# Fitting a nanobody to the loops of an acyl carrier protein

A surface that mixes acidic and greasy side chains poses an awkward problem: a binder has to cover the hydrocarbon without cutting the charges off from water or a polar partner. The site on this target, an acyl carrier protein from Bacillota, was such a mixture, and most of it lay in loops. All structures and binding outcomes described here came from computational prediction, not from measurement.

Target sequence: MNNRELKEKILCSIEARLGLEHMEVVEEEYYDLPIFLNDDDEGVGLGLDSIDAIEIIIAIKEDFNVKIGDADMKILKNISSIAEFVGKKLGD

Starting nanobody: QLQLVESGGGLVQAGGSLRLSCTASGSTYLMGWFRQGPGKEREFVAYIWWRSGKTYYADSVKGRFTISRDNAKNTLYLQMNSLKSEDTAVYYCAAKPLRYALRVVWGKGTRVTVSS

Folding the sequences together gives this model.
């Protein structure tokens, strides 16, 4: 599974878990948007909060059989960082 | 909260043309058109990435429909040419807002009826 394909599957997994409609993503920069808003940058990003982070962790465990532990939480920066983490775990 | 207001729907003869408009109340990352025909599921028509202007079309509308934008007016357009009866549907504007880009915001829709 190539890196772009993995990012797409991760996005679809998250959207399905959160009950969100999918729109085809063709711009690579979308996967680099911050998952969580912050107060300093007018909130550019996907717009999720810490409760949504729990749903993401569950989605990744259920769909990829990869566990994201408390020490790994920094990888929830954007979809690209999740894909890198998941790709490493799947290659192990 | 981002709001989308569509206009331009109506009754048109087959082979005719219509232009739909959708004005957004705020900044978006991605905007597009979906449609729902009688007894059918809502289907993708076209979308445009707001910054780059890159466009994508459903196969059923390629060559007949053109999506475009006017940055100054924060307005999305759908130029529909060579209309067919199969194009009869309620057309919905949709957007991924800049701030909440994972979520989709929908307009109320505008009806297009193509008569033979």
């Amino acid at each position: 599974m190539n890196n772009r394909e993995l990012k797409e599957k991760i996005l679809c997994s998250i959207e399905a878990r959160l009950g969100l409609e999918h729109m085809e993503v063709v711009e690579e920069e979308y996967y680099d948007l911050p998952i969580f808003l912050n107060d300093d940058d007018e909130g550019v990003g996907l717009g999720l909060d810490s409760i949504d982070a729990i749903e993401i962790i569950i989605a990744i465990k259920e769909d990829f059989n990869v566990k994201i532990g408390d020490a790994d939480m920094k990888i929830l920066k954007n979809i690209s960082s999740i894909a890198e983490f998941v790709g490493k775990k799947l290659g192990d | 909260q981002l709001q989308l207001v569509e206009s331009g729907g109506g009754l048109v003869q087959a082979g005719g043309s219509l232009r739909l408009s959708c004005t957004a109340s705020g900044s978006t990352y991605l905007m597009g058109w979906f449609r729902q025909g009688p007894g059918k599921e809502r289907e993708f028509v076209a979308y445009i990435w707001w910054r780059s202007g890159k466009t994508y079309y459903a196969d059923s509308v390629k060559g007949r429909f053109t999506i475009s934008r006017d940055n100054a007016k924060n307005t999305l357009y759908l130029q529909m040419n060579s209309l067919k009866s199969e194009d009869t549907a309620v057309y919905y504007c949709a957007a991924k807002p800049l701030r909440y880009a994972l979520r989709v915001v929908w307009g109320k829709g505008t009806r297009v009826t193509v008569s033979s």

Numbering runs sequentially along each chain, without an antibody scheme, and residues belong to the nanobody unless labelled as the target's. Each variant was built on the best design so far, the baseline, and compared with it.

## The CDR2 flanks and CDR3

Y56L replaced a tyrosine beside the second binding loop, CDR2. It had no contacts to assign, since the starting nanobody could not be placed reliably on the target. Predicted binding improved greatly, and this became the baseline. L56 made no consistent contact in the resulting complex, so direct packing did not explain the gain.

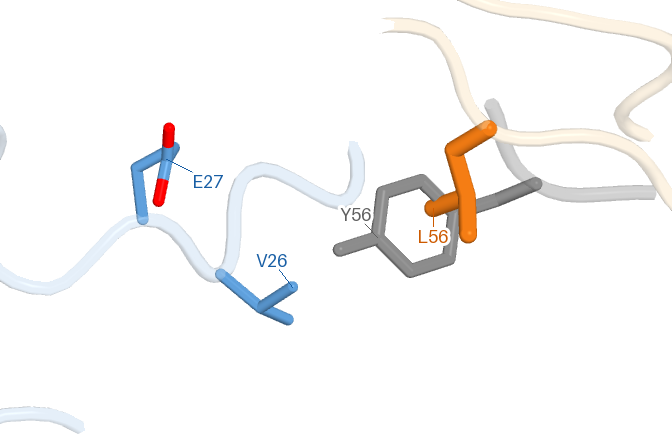
Y56L near target V26 and E27, with the old side chain in gray, the new one in orange and target residues in blue. Dashes in these pictures mark polar contacts in a single prediction; the discussion ignores those that don't recur across predictions.

W49F+L102M+R103L changed a tryptophan resting on target E27, a leucine against target L20, L46 and L48, and an arginine grazing target L20 and L48. The modelled interaction got stronger, and all three mutations were kept. F49 added target V25, M102 added target I14, and L103 only brushed target L20. Flexible methionine may have fitted the hydrophobic cluster better, though no mutation could be credited alone.

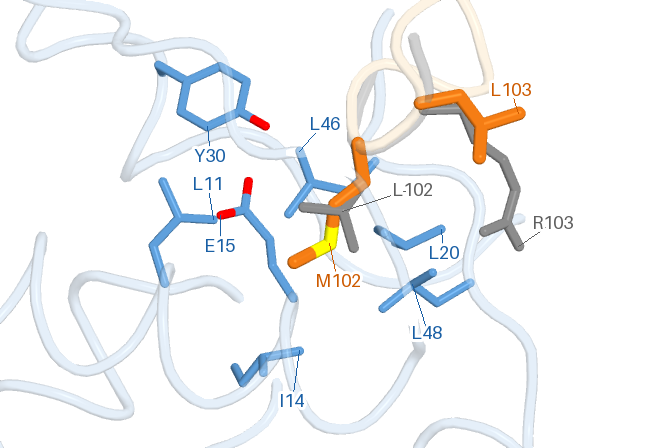
L102M+R103L with target I14, L20, L46 and L48.

## CDR3 and its neighbors along the glycine-rich loop

L98P altered a CDR3 leucine that lay against target V44 and shared a backbone hydrogen bond with target G45. Predicted binding was reduced. Proline kept the bond but lost the packing, while K96 lost target Y30 and Y100 lost target L37. Its rigid ring may have disturbed the surrounding loop.

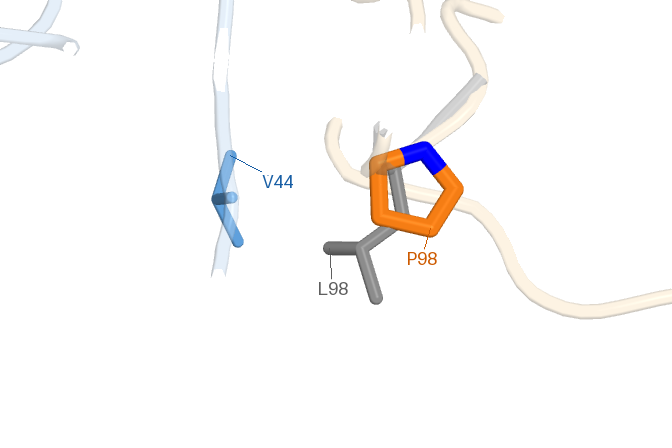
L98P beside target V44.

L98V shortened the same leucine, the partner of target V44 and G45. This variant was predicted to bind more weakly, so leucine stayed. Valine preserved both interactions, leaving no obvious explanation, although its shorter, beta-branched shape may have fitted less snugly.

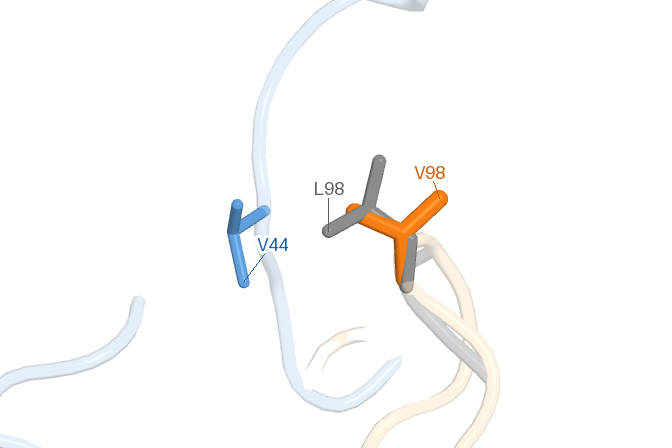
L98V beside target V44.

T28A+Y29L+L98V combined that valine with changes in CDR1, where T28 had no lasting contact and Y29 touched target Y30, L33 and V44. The combination was far inferior by the score. L29 retained only target Y30, and Y100 lost target L37, although M102 gained target L11. Trimming both Y29 and L98 perhaps left too little packing around target V44.

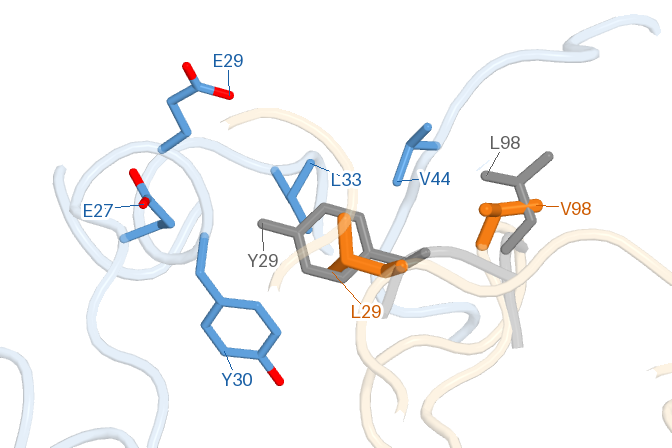
Y29L+L98V with target Y30, L33 and V44.

W50I+K54R+L98V paired the valine with changes to W50, which had no regular partner, and K54, which formed a salt bridge with target E27. Predicted binding fell sharply, and no reliable complex emerged. W50 might have supported the shape of CDR2, but its effect could not be separated from the others.

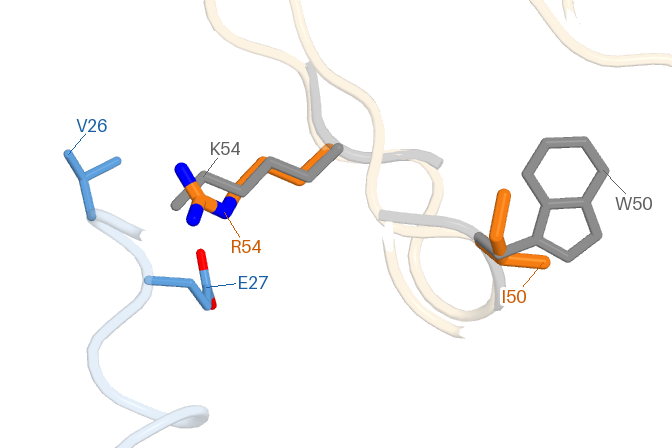
W50I+K54R overlaid on the baseline pose, near target V26 and E27.

A101H enlarged an alanine that nestled against target L46 and used its backbone to hydrogen-bond with target Y30, G45 and L46. The modelled interaction became much weaker, and the baseline stood. The variant had no dependable placement, plausibly because such a close approach between backbones left no room for a ring.

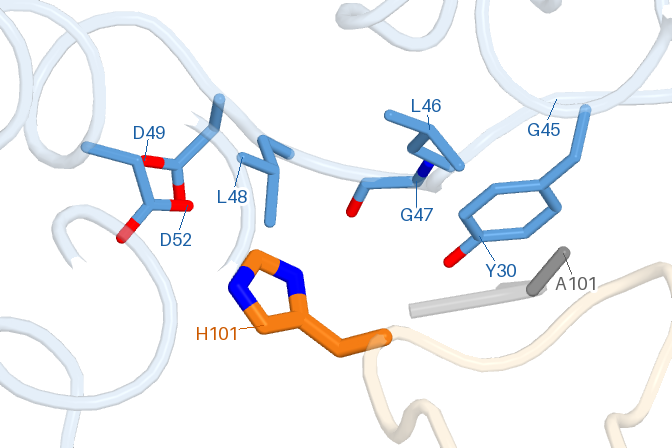
A101H overlaid on the baseline pose, with target Y30, G45, L46 and G47.

## CDR1 and CDR2 around target E27 and Y30

Y29L+R51L+K54R changed the tyrosine on target Y30, L33 and V44, an arginine skimming target E42 and V44, and the lysine paired with target E27. This variant was predicted to bind more tightly and became the baseline. R54 lay against target E27 and formed a salt bridge with target E29, while Y47 gained a hydrogen bond to target E27 and F49 reached target E29. L29 gave up target V44, which L51 only grazed, and R42 lost its salt bridge with target E21. Better engagement of the acidic pair may have outweighed those losses.

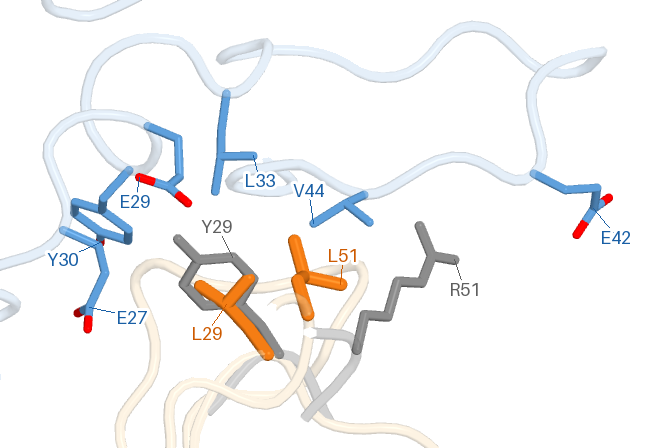
Y29L+R51L with target Y30, L33, E42 and V44.

F49Y+L98V+L103P altered the ring on target V25, E27 and E29, the leucine on target V44, and a leucine lightly touching target L20. Predicted binding was greatly reduced, with no trustworthy arrangement of the chains. L98V had already been unfavorable alone, and the added hydroxyl or the backbone constraint of proline may have compounded it.

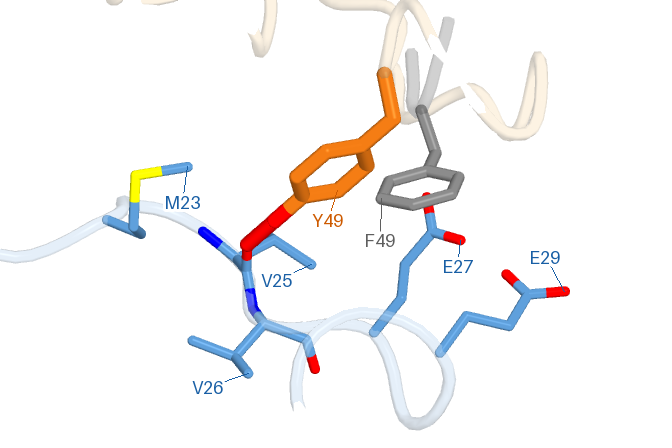
F49Y near target V25, E27 and E29.

F49W+L51R+M102L restored starting residues in place of that same ring, the leucine grazing target V44, and the methionine lying among target I14, E15, L20, L46 and L48. The result was far inferior by the score. W49 added target Y30 and R51 made only glancing contacts, while L102 gained a backbone hydrogen bond with target L46 but lost target I14 and E15. Y47 also lost its bond to target E27. Methionine's reach to the helix may have mattered, though again it was not isolated.

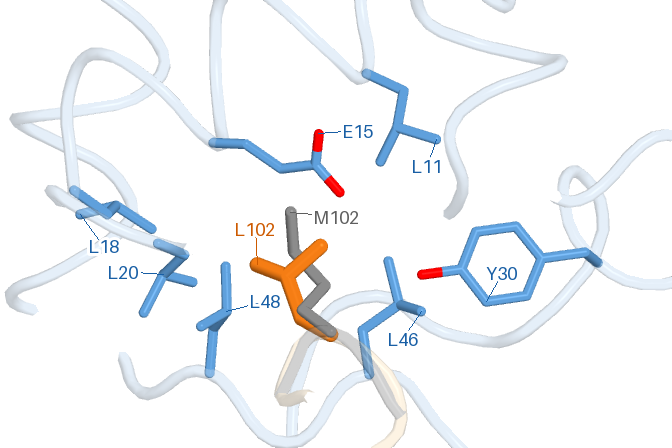
M102L with target E15, L20, L46 and L48.

## Position 99 and the target backbone

L98P+R99S+Y100H rewrote a stretch of CDR3. L98 touched target V44 and Y100 touched target G47, while R99 rested on target L37 and hydrogen-bonded to the backbone of target D41, G43 and G47. The modelled interaction weakened greatly. H100 kept its contact, but P98 lost target V44 and S99 made only faint contacts. Serine was probably too short to replace arginine as a donor to the target's backbone carbonyls.

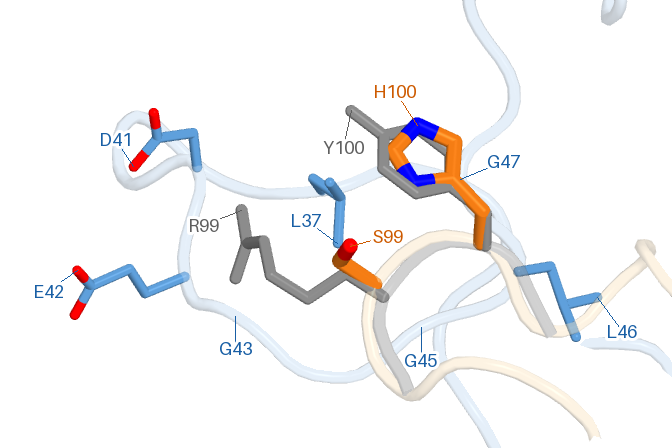
R99S+Y100H with target L37, D41, G43 and G47.

L30F+L51I+R99E changed that hydrogen-bonding arginine along with L30, which touched target V25, and L51, at the edge of target V44. Predicted binding dropped steeply, leaving the baseline in place. E99 lost the hydrogen bonds, F30 switched to target M23, and I51 had no stable partner. Glutamate's side chain cannot donate to carbonyls and was likely repelled by this acidic loop, though contacts lost at target V25 and V26 may also have contributed.

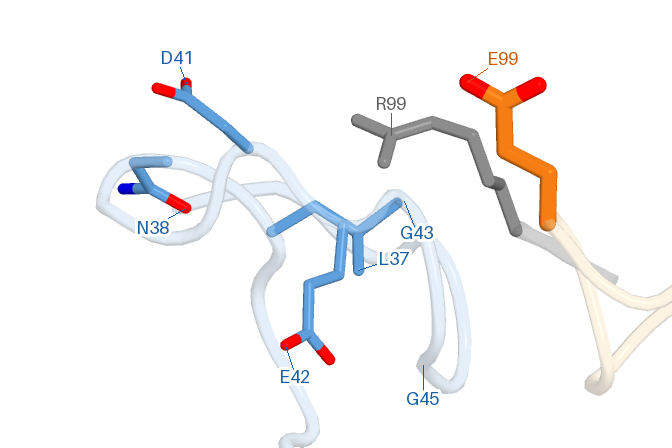
R99E with target L37, D41, E42 and G43.

## The face over target E21 to E29

F49K put a positive charge in place of the ring that covered target V25, E27 and E29. The variant was predicted to bind much more weakly. K49 touched only target E27, without a salt bridge, and Y47 lost its hold on that residue. Despite the nearby acids, this position seemed to need a broad nonpolar surface.

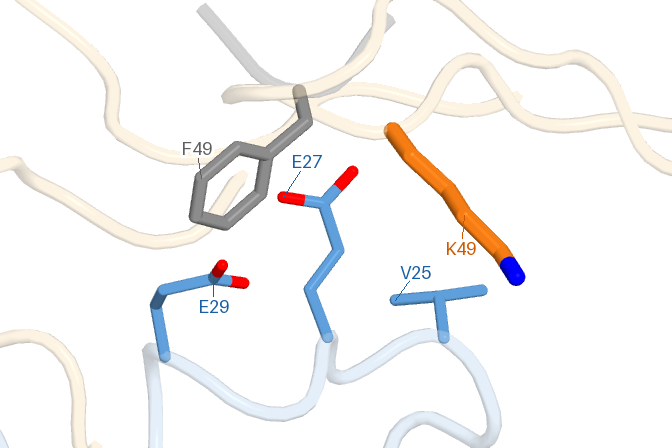
F49K with target V25, E27 and E29.

L56I+K96R+V104D changed L56, by now resting on target V26, together with K96 on target M23, V25 and Y30, and V104 on target E21 and M23. By the score, it was far inferior. The nanobody shifted: R96 and D104 made new hydrogen bonds around target M23, I56 merely brushed target V25, and Y47 lost its bonds to target V26 and E27. The new polar contacts apparently came at the expense of a better overall fit.

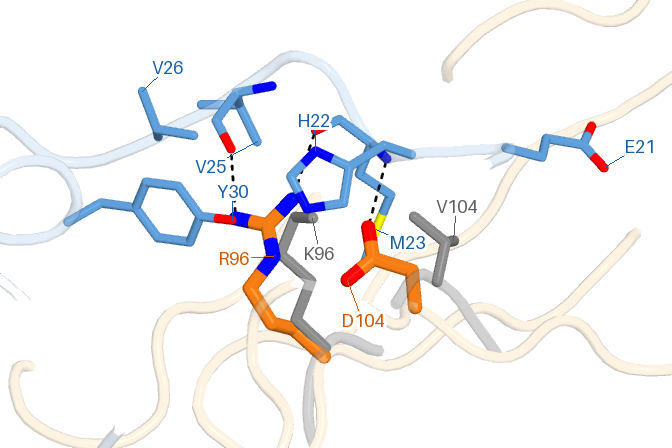
K96R+V104D with target E21, H22, M23, V25 and Y30.

K96D shortened the side chain lying against target M23, V25 and Y30 and reversed its charge. Predicted binding was greatly reduced, and the nanobody could no longer be placed with confidence. Aspartate probably sacrificed the packing of lysine's long hydrocarbon stem while bringing negative charge to an acidic target.

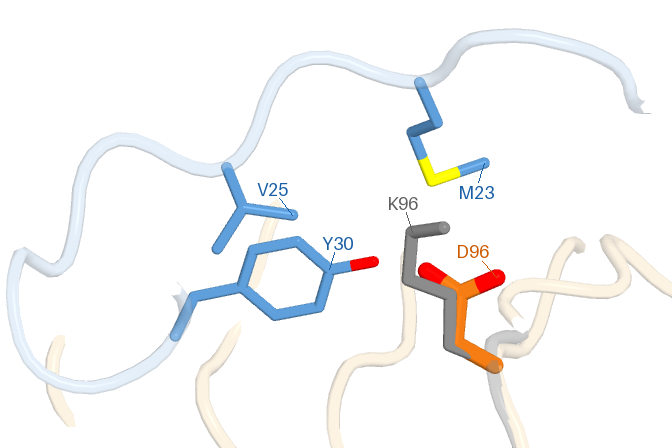
K96D overlaid on the baseline pose, with target M23, V25 and Y30.

F49Y, on its own, added just a hydroxyl to the ring on target V25, E27 and E29. The modelled interaction got much weaker. Y49 sat against target V26 and E27 instead, L30 lost target V25, and Y47 lost target E27. New hydrogen bonds from Y47 to the target E24 backbone and from S52 to target E27 did not compensate. Accommodating the hydroxyl may have forced a poorer arrangement.

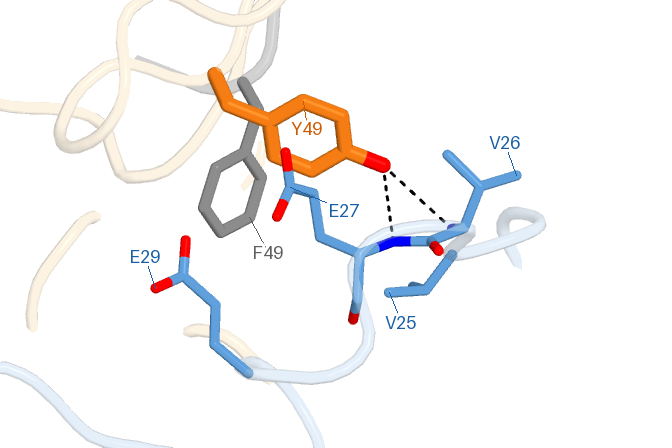
F49Y with target V25, V26, E27 and E29.

K96F offered an aromatic ring to lysine's partners, target M23, V25 and Y30. This variant was predicted to bind far more weakly and yielded no convincing complex. Hydrophobicity alone seemed insufficient here, suggesting a role for lysine's slim shape, its charge or both.

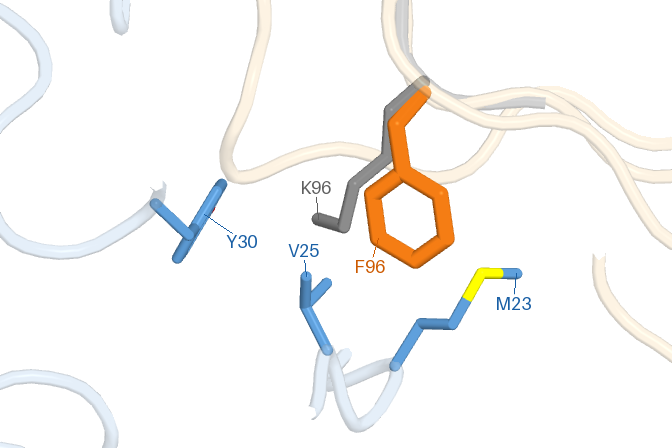
K96F overlaid on the baseline pose, with target M23, V25 and Y30.

## Contacts at target E27 and V44

R54H replaced the arginine that lay on target E27 and paired with target E29. Predicted binding was essentially unchanged, and the baseline kept arginine. H54 touched and hydrogen-bonded to target E27, perhaps offsetting the lost salt bridge, while R99 lost its bond to target G43.

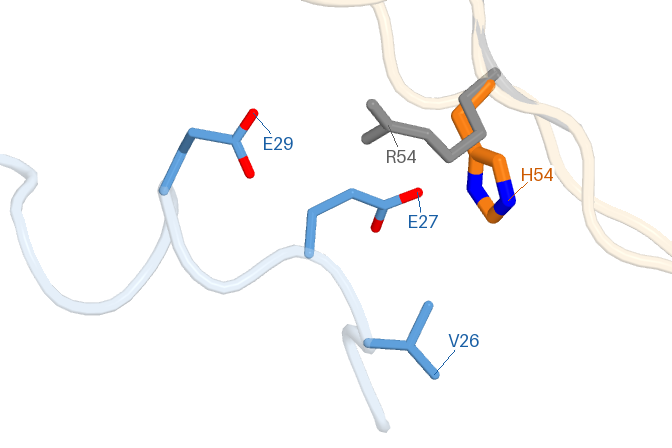
R54H near target V26 and E27.

L98S put a small polar residue in place of the leucine that contacted target V44 and bonded to the target G45 backbone. The modelled interaction was much weaker, with no reliable binding geometry. Together with the proline and valine results, this suggested that leucine's nonpolar bulk helped seat CDR3.

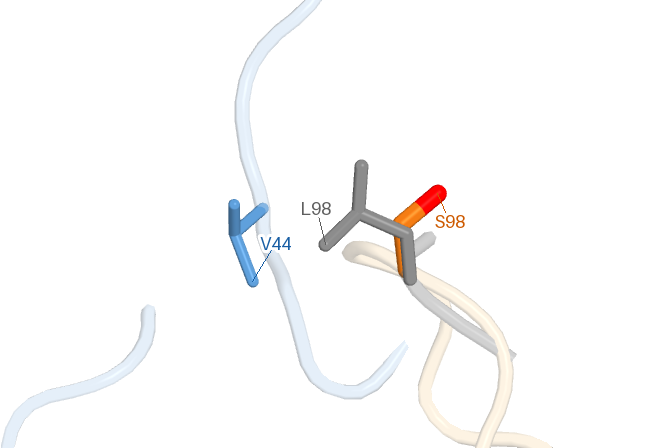
L98S overlaid on the baseline pose, beside target V44.

## What this target wants from a binder

The best design carried Y29L+W49F+R51L+K54R+Y56L+L102M+R103L. It was far superior to the start by the score and had a confidently predicted interface.

Final sequence: QLQLVESGGGLVQAGGSLRLSCTASGSTLLMGWFRQGPGKEREFVAYIFWLSGRTLYADSVKGRFTISRDNAKNTLYLQMNSLKSEDTAVYYCAAKPLRYAMLVVWGKGTRVTVSS

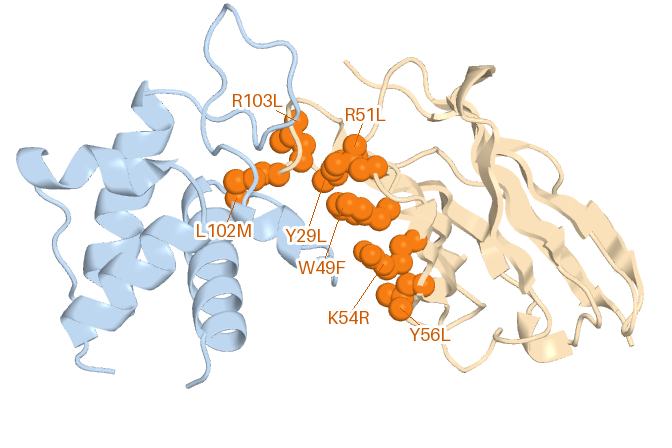
The whole final complex, with the target in pale blue, the nanobody in pale orange and side chains that differ from the start as orange spheres.

The predictions favored a CDR3 bonded backbone to backbone with target G45, L46 and G47. Along it, they preferred leucine at 98 against target V44 and a small alanine at 101. Combined mutations also pointed to a long hydrogen-bond donor, arginine, at 99 and a flexible hydrophobe, methionine, at 102.

Across target M23 to Y30, they favored phenylalanine at 49 and lysine at 96, with Y47 supplying hydrogen bonds. Leucine was much preferred to tyrosine at 56, while 54 accepted either arginine or histidine as a partner for the acids.

The predictions argued against a ring at 101, tyrosine or lysine at 49, aspartate or phenylalanine at 96, and proline, valine or serine at 98. Every variant that introduced an acidic residue fared much worse, yet positive charge was no general remedy: on this acidic surface, the modelled interaction also appeared to depend on closely fitted nonpolar side chains.